# Changing a Minibinder Against Peptidyl-prolyl Cis-trans Isomerase, Trial by Trial

The target is peptidyl-prolyl cis-trans isomerase from Nitrospira, possibly a single domain of it.

Target sequence: MNISKGDLVSVEYTIRLDDDRVIETTVGEAPLSYTHGQNEILQGLEAGLEGMRLGAAKVITVKPADAYGEIHPEGFFEVQRDRVPTEAQRIGIKLETTAPDGRVVFPYVAEIRTNVIVLDLNHPLAGRTLRFDVRVVDIQRGERQLVTGGMRGRETEA

Starting binder, the first baseline: RRYGERGLRLDAEVTLPPGAPPVQFVAVPGTLTDADGRRRRRRVELFVNDDETPEEPVTKTLSRAASDEKQLDRLLRLNGRLSATIEQ

In silico complex, binder last:
């Protein structure tokens, strides 16, 4: 039985960065369950899972364009250092603030200079290649093969 | 960088970079419906472009798909268009 669109899939995974650091794992917890082909997970991860058999294991490499995106240089901007709380003046700290149009934004501290702090609006994993060590642990078929007006499974709409 | 950490509040508004449509990867408040169809409000972060679709279709799809809170949090992290702050 191979993963296809509409299937309810359960997978075990470990996510590693390009330097092998583990960011997240399902080891010791329940596997991830998702419906295949519904854009619920990263496009590159879903593409790599397509057609895998029940019980199969694989390493799926996902480049930034298919993961959390490339780094956009326009996502960096400066604020005066004295406007940033002292406890937040460390590389990688997440800030919450409001733009003039009322949107709440969450930049990260990218650089600390003498009089300014450089903030970054990019996703924290932007520009990173991800490696997913995956194992397919369950596949529940959706009711979408030659559907002729009969009931689709209970996963249709609410 | 730290994924999913709660933000410290900056006391002043900031001016976002001008003329940069691709740089509007910003977090916005959203409303999620849990998997059993009941409504709840959760603070979520969306990384969106200027002309991007509002968050509702994506968050609604994930809320309907998730079987429990842990699965929802995983899907929000793995979606690539959202980043969930785990509240309270």

The structures and the verdicts on binding here are all computed; none is measured in a laboratory.

## 1. Trial 1

Q: Does E5R + E45R + F47W + A65V give the target a stronger predicted partner than the baseline?

A: No, a weaker one is predicted, so the baseline stays. In the baseline, the binder's strand residue E45 forms a salt bridge with the target's K94 and packs on F106, while F47 packs on H123. E5 only grazes K94, and A65 has no steady contact. The variant has no reliable modelled placement. Arginine at 45 would put positive charge near K94, a possible cost, but the four changes can't be separated.

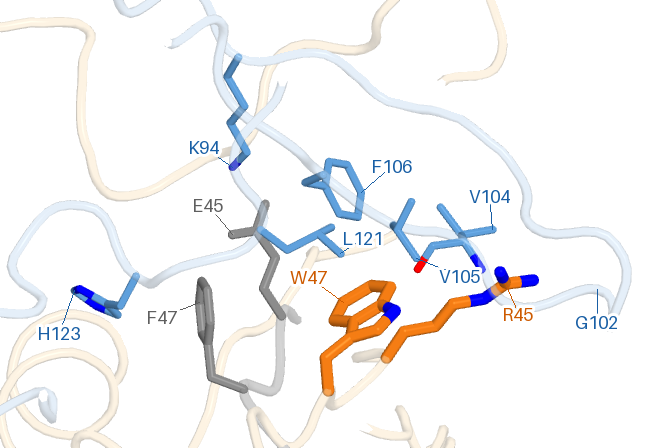
Close-up of F47W and E45R laid onto the earlier design's pose, with old side chains gray, new ones orange and target residues, including K94, F106 and H123, blue. These views use one predicted model apiece and draw its polar contacts as dashes; the description keeps to bonds found in a majority of the models.

## 2. Trial 2

Q: Categorise R2Y + E5L + Q24Y + L75E by predicted effect: affinity-enhancing, affinity-reducing or affinity-neutral?

A: Affinity-reducing, and by a large predicted margin; the baseline is kept. L75, on the binder's helix, packs on the target's L32, and Q24, on a strand, hydrogen-bonds to R103. R2 and E5 contribute little. No dependable pose emerges for the variant. Glutamate at 75 probably suits greasy L32 poorly, though the loss belongs to the whole set.

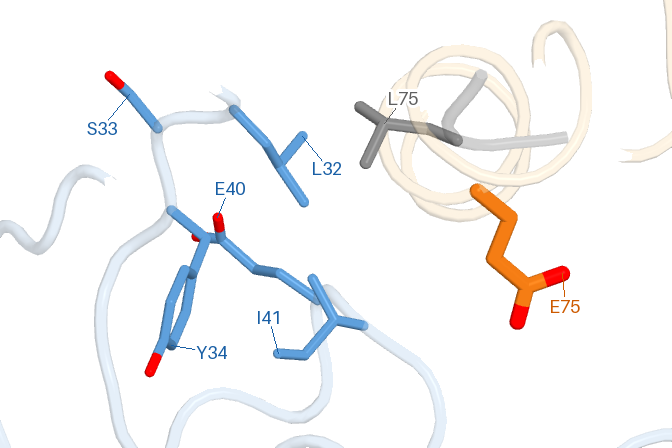
Close-up of L75E, with the target's L32, S33, Y34, E40 and I41.

## 3. Trial 3

Q: Is predicted binding preserved, improved or reduced following A12E + V26M + T61V + R77E?

A: Reduced, so the baseline doesn't change. The binder's helix residue R77 makes a salt bridge with the target's E24, and its backbone hydrogen-bonds to Y68. On a strand, A12 makes a backbone hydrogen bond to T97, while V26 and T61 touch the target only lightly. The variant's pose is uncertain. R77E likely sets acid against acid at E24, but its share of the loss is unknown.

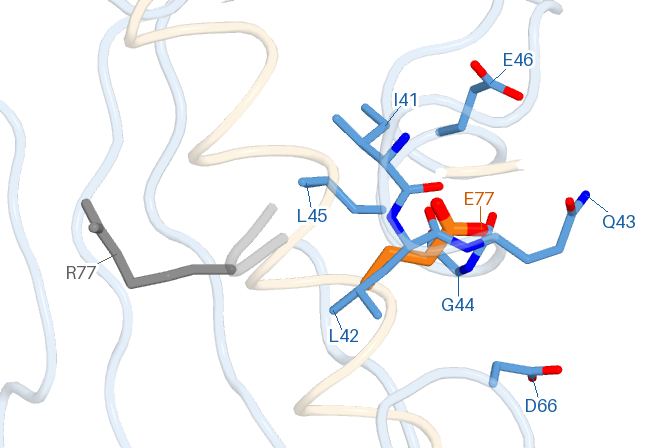
Close-up of R77E laid onto the earlier design's pose, with target residues including I41, L42, E46 and D66.

## 4. Trial 4

Q: In the computational model, does L10E + L75Y tighten or loosen the complex?

A: It loosens the complex, and the baseline remains. L10 sits on the binder's first strand, packing on the target's V84 and T97 and pairing through its backbone with E96. L75 packs on L32 from the helix. The model gives no firm placement for the new side chains. A charged residue at 10 probably fits poorly against V84; what tyrosine at 75 does isn't isolated.

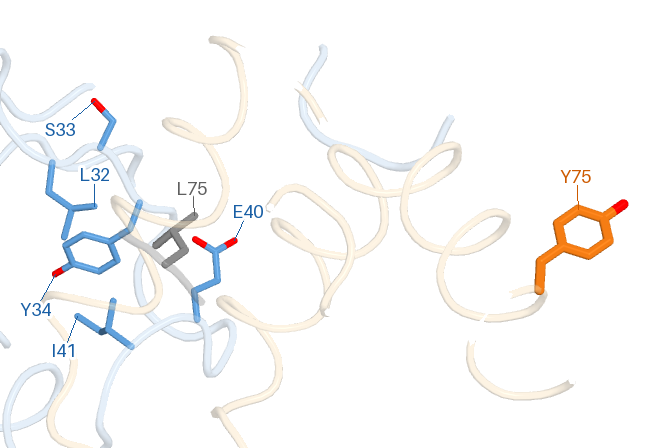
Close-up of L75Y laid onto the earlier design's pose, with the target's L32, S33, Y34, E40 and I41.

## 5. Trial 5

Q: How should F25E be ranked against the baseline in predicted binding?

A: Below the baseline, which stays in place. F25 lies on the binder's second strand, where it only brushes the target's L121 and N122. With so little contact to lose, and no trustworthy pose for glutamate, the contacts don't explain the result.

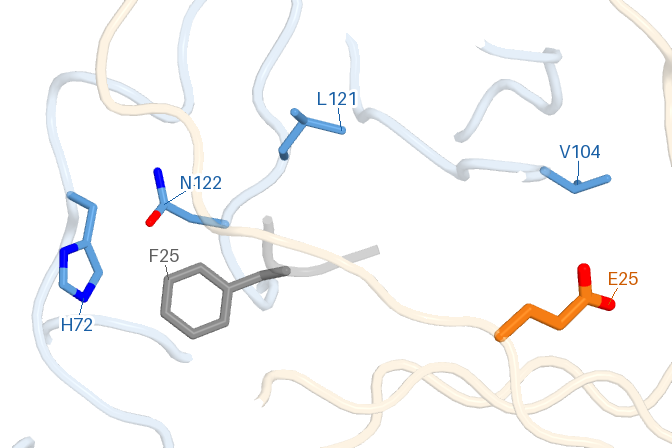
Close-up of F25E laid onto the earlier design's pose, with the target's H72, V104, L121 and N122.

## 6. Trial 6

Q: Is F47W + R64M a stronger predicted partner for the target than the baseline?

A: Yes, a far stronger one by prediction, and it becomes the new baseline. On the third strand, F47 packs on the target's H123; W47 packs on both N122 and H123. R64 has no steady contact, and M64 just grazes E40. The whole pose also shifts: Y3 gains packing on S10, P31 and D138, while L8 loses its contacts with A88, K94 and E96. Tryptophan's larger aromatic surface may help, but neither the second change nor the shift can be ruled out as the cause.

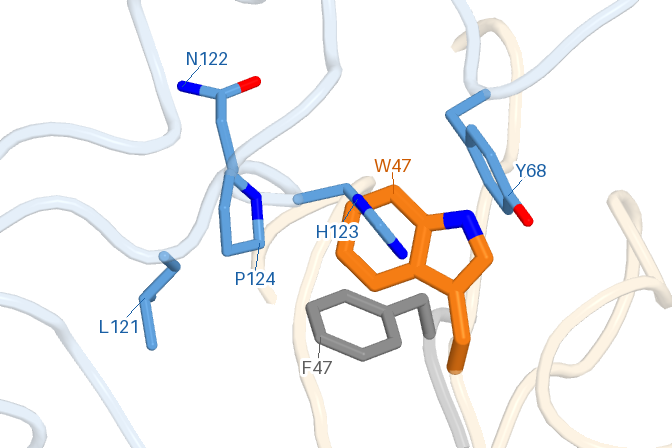
Close-up of F47W, with the target's Y68, L121, N122, H123 and P124.

## 7. Trial 7

Q: Categorise Y3V + L16A + Q24D + R43V: is the predicted effect affinity-enhancing, affinity-reducing or affinity-neutral?

A: Affinity-reducing, so the baseline holds. Y3, in a binder loop, loses its packing on the target's S10, P31, V137 and D138 and a backbone hydrogen bond to Q140. R43, on a strand, gives up its salt bridge with E96. Q24D swaps a hydrogen bond to R103 for a salt bridge, but loses packing on L121. L16 goes from a light touch on R103 to nothing. Valine can't replace arginine's charge at 43, one plausible cost among several.

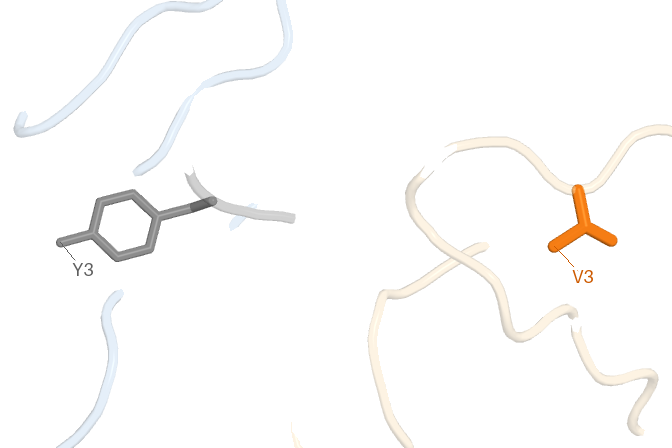
Close-up of Y3V with the old binder laid onto the new pose; no target residue is close enough to be drawn.

## 8. Trial 8

Q: Is predicted binding improved, reduced or preserved by Q71F?

A: Reduced, by a large margin, and the baseline is retained. Q71 is on the binder's helix, and its side chain hydrogen-bonds to the target's backbone at P31 and S33. F71 only skims L32. Because this change stands alone, the predicted loss is its own: phenylalanine's side chain can't form those hydrogen bonds, which is the likely reason.

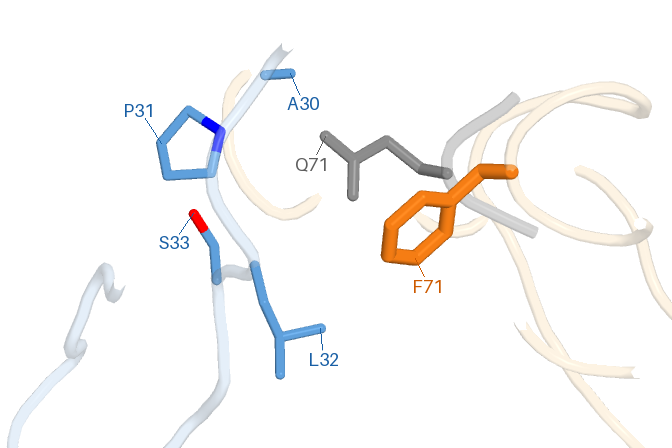
Close-up of Q71F, with the target's A30, P31, L32 and S33.

## 9. Trial 9

Q: Does F25E, now made in the baseline with W47 and M64, tighten or loosen the modelled complex?

A: It tightens the complex, and the variant becomes the baseline. In this pose F25 packs on the target's F106, Y108 and H123. E25 gives up the last two but gains a salt bridge with K94, keeping both its packing on F106 and the strand pairing with it. W47 also gains packing on P124. Opposite charges at 25 and K94 probably help. The same change ranks lower in trial 5, so its value seems to depend on the surrounding design.

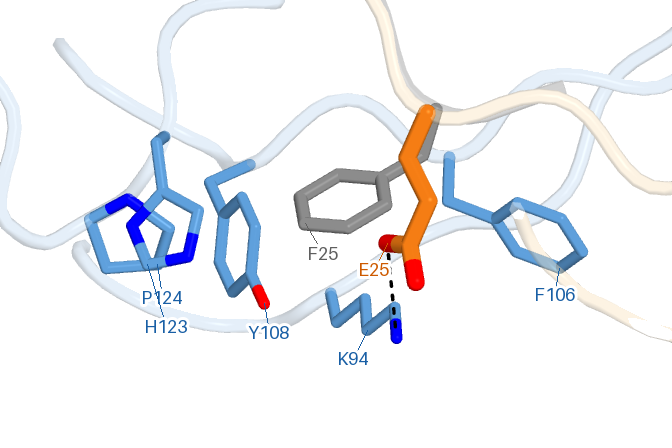
Close-up of F25E, with the target's K94, F106, Y108, H123 and P124.

## 10. Trial 10

Q: Where does A27V + D51E rank against the baseline in predicted binding?

A: Below it, so the baseline is unchanged. A27, on the second strand, packs on the target's V104 and F106 and pairs through its backbone with V104. V27 keeps only the packing on F106. In a nearby loop, residue 51 grazes H72 before and after. Valine's extra bulk may disturb the close strand pairing, though D51E came along with it.

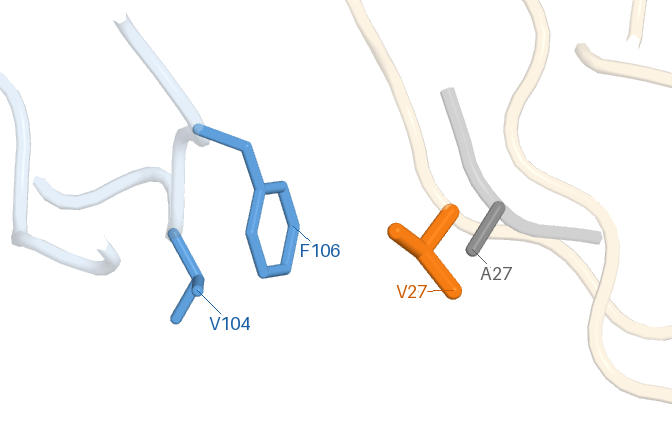
Close-up of A27V, with the target's V104 and F106.

## 11. Trial 11

Q: Would R1S + R9H + E25K + W47N make a stronger predicted partner than the baseline?

A: No, a far weaker one is predicted; the baseline stands. K25 loses the salt bridge with the target's K94 and the packing on F106, gaining packing on Y108. N47 barely reaches H123, where W47 packs on N122, H123 and P124. S1 gains a hydrogen bond to Q140, and residue 9 touches nothing steadily in either form. Asparagine's small polar side chain probably can't cover what tryptophan covers, but the changes are tested together.

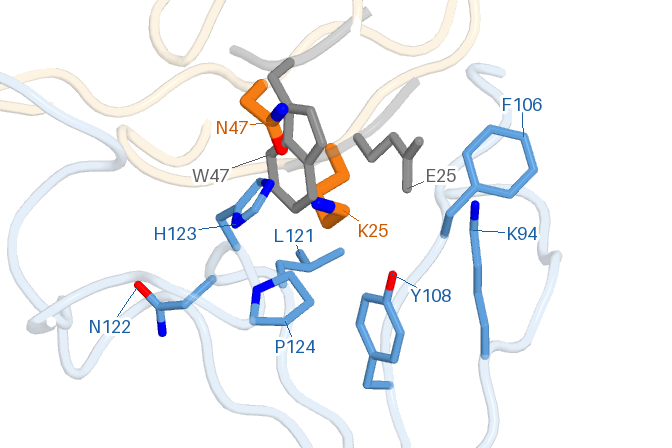
Close-up of E25K and W47N, with target residues including K94, F106, N122, H123 and P124.

## 12. Trial 12

Q: Categorise R1Q + L75Y: affinity-enhancing, affinity-reducing or affinity-neutral, as predicted?

A: Affinity-reducing, and the baseline carries on. Y75 actually gains contacts on the target: it packs on L32, S33, Y34 and E40 and hydrogen-bonds to the backbone of S33, where L75 packs on L32 alone. Residue 1 has no steady contact either way. Elsewhere, R6, P22 and Q24 lose packing on L8, E74 and L121. The local contacts don't explain the lower rank.

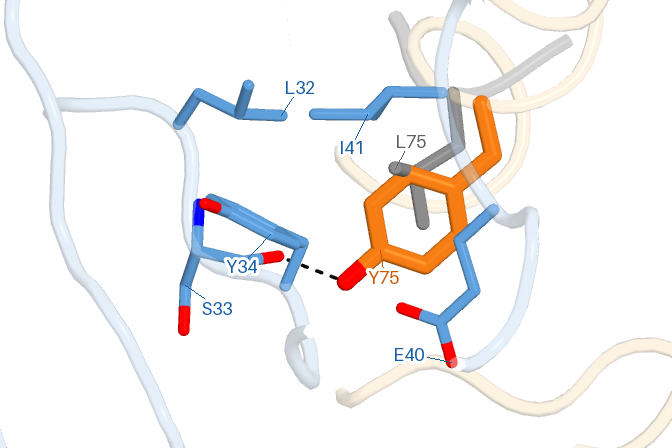
Close-up of L75Y, with the target's L32, S33, Y34, E40 and I41.

## 13. Trial 13

Q: Following E45R + T53V + T61R + L82N, is predicted binding reduced, preserved or improved?

A: Improved, and the variant becomes the baseline. R45 loses the salt bridge with the target's K94 and now sits near that like charge, but still packs on F106. In a loop, V53 packs on E74 instead of hydrogen-bonding to it. Residues 61 and 82 have no steady contact before or after. M64 gains packing on E40, and L75 on Y34. The direct contacts don't clearly explain the gain, and no single change can claim it.

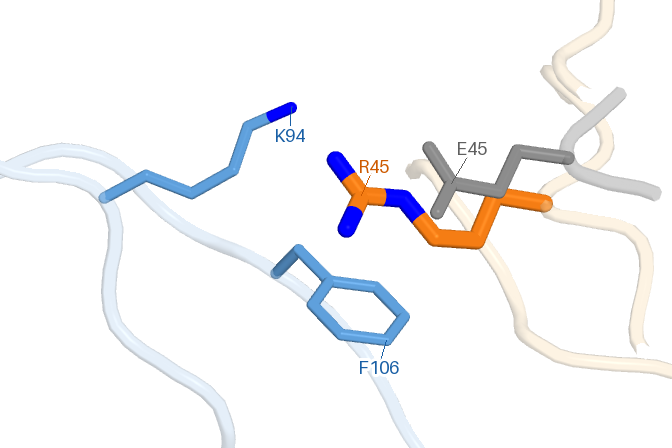
Close-up of E45R, with the target's K94 and F106.

## 14. Trial 14

Q: Does E25L tighten the modelled complex, or loosen it?

A: It loosens the complex by a wide predicted margin, leaving the baseline as it was. E25 holds a salt bridge with the target's K94 and packs on F106. The variant has no reliable pose, so L25's contacts are unknown. As the only change, it carries the loss itself, and leucine's lack of charge to answer K94 is the likely reason.

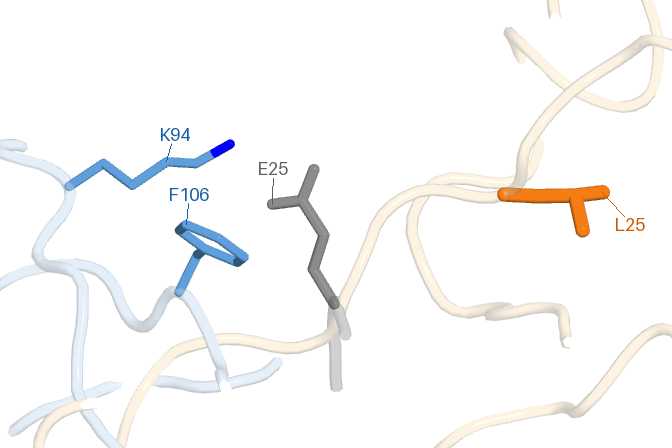
Close-up of E25L laid onto the earlier design's pose, with the target's K94 and F106.

## 15. Trial 15

Q: How does P21V + V23L + A27Q + R81E rank against the baseline in predicted binding?

A: Far below it, and the baseline persists. Q27 loses A27's strand pairing with the target's V104 and its packing on V104 and F106. E81 loses the side-chain hydrogen bond that R81 makes to the backbone of A65. V21 packs on R103 instead of L121, and L23 drops N122 but keeps H72 and L121. Glutamine's larger polar side chain probably suits the spot beside V104 and F106 poorly; the other changes may matter too.

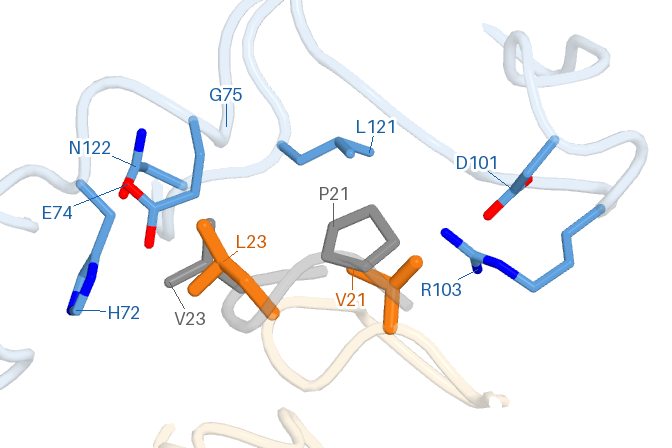
Close-up of V23L and P21V, with target residues including H72, R103, L121 and N122.

## 16. Trial 16

Q: Is R45L + E52Y predicted to be a stronger partner for the target than the baseline?

A: No, a much weaker one, so the baseline is kept. R45 packs on the target's F106 despite lying near K94, and E52, in a loop, only grazes H72. The variant has no dependable pose. Removing a like charge near K94 might be expected to help, so the known contacts don't explain this drop.

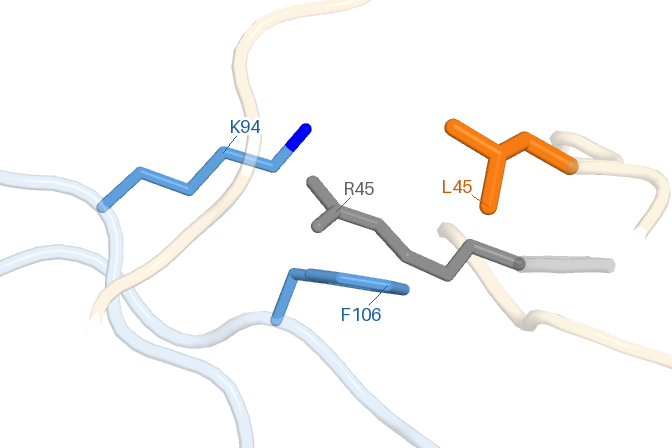
Close-up of R45L, with the target's K94 and F106.

## 17. Trial 17

Q: Categorise R6E + L16V + R74E + R81K by predicted effect: affinity-neutral, affinity-enhancing or affinity-reducing?

A: Affinity-reducing, strongly so, and the baseline stays put. R74, on the helix, makes a salt bridge with the target's E29, hydrogen-bonds to the backbone of A30 and P31, and packs on L32. In a loop, R6 bonds to T35 and E40. R81 holds the backbone of A65, while L16 only brushes R103. No firm pose is found for the variant. Glutamates at 6 and 74 probably repel E40 and E29, though the set is tested as one.

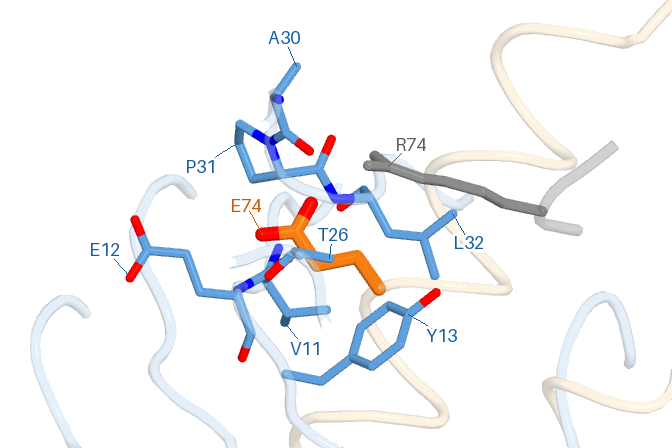
Close-up of R74E laid onto the earlier design's pose, with target residues including T26, A30, P31 and L32.

## 18. Trial 18

Q: Is predicted binding preserved, improved or reduced following M64W + R77Y?

A: Preserved: the variant ranks about level, and the baseline isn't replaced. Y77 loses the salt bridge with the target's E24 but packs on that residue and keeps the backbone hydrogen bond to Y68. W64 loses M64's packing on E40. The contacts kept at 77 may soften the loss of charge, and small gains by R74 on T26 and L78 on I41 may also contribute.

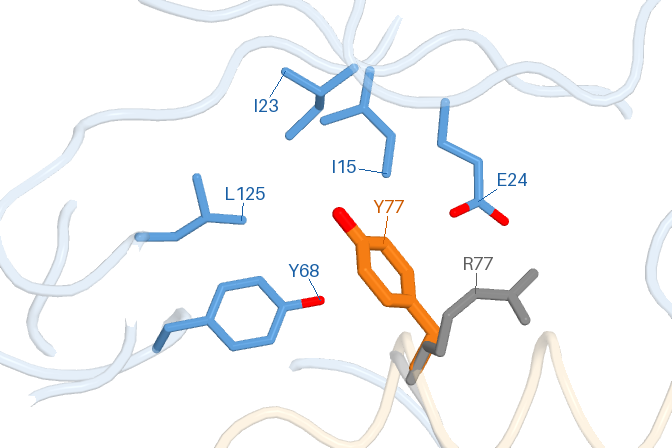
Close-up of R77Y, with the target's I15, I23, E24, Y68 and L125.

## What this target wants from a binder

The best design overall is the one from trial 13, predicted to bind far better than the start. It carries F25E, E45R, F47W, T53V, T61R, R64M and L82N.

Final binder: RRYGERGLRLDAEVTLPPGAPPVQEVAVPGTLTDADGRRRRRRVRLWVNDDEVPEEPVTKRLSMAASDEKQLDRLLRLNGRNSATIEQ

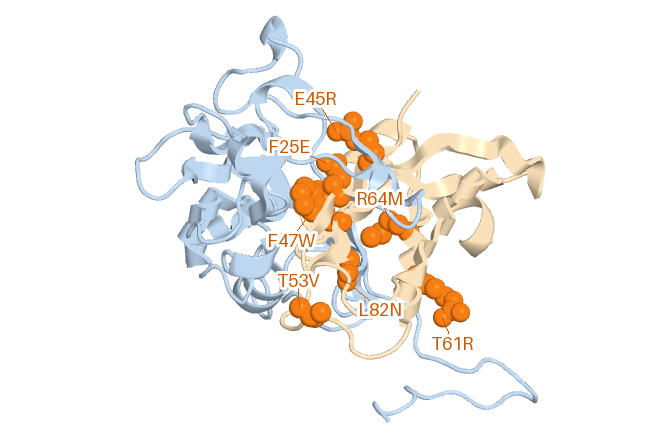
The whole final complex, target pale blue and binder pale orange, with the side chains that differ from the start shown as orange spheres.

The predictions favor a binder helix that meets the target's loop at E29 to S33 with polar and positive side chains. Q71 has the clearest support, since replacing it alone is costly. Arginine at 74 suits E29, and glutamate there belongs to a heavily losing set. Position 77 is more tolerant: a set with glutamate loses, while one with tyrosine holds level. Leucine remains the safest choice at 75, as every set that replaces it loses.

On the strands, position 25 favors glutamate, facing K94, once W47 and M64 are present; leucine alone loses heavily there, and so does a set with lysine. Position 47 favors a broad aromatic near N122, H123 and P124, although F47W also appears in a losing set. Position 27 favors small alanine beside V104 and F106. At 45, arginine appears in one losing set and one winning set, so it's best judged in context.

What to avoid, on these predictions, is acid facing E24, E29 or E40, loss of the side chain that bonds to the backbone of P31 and S33, and the assumption that more contacts mean a better design: Y75 gains several, and its set still ranks lower.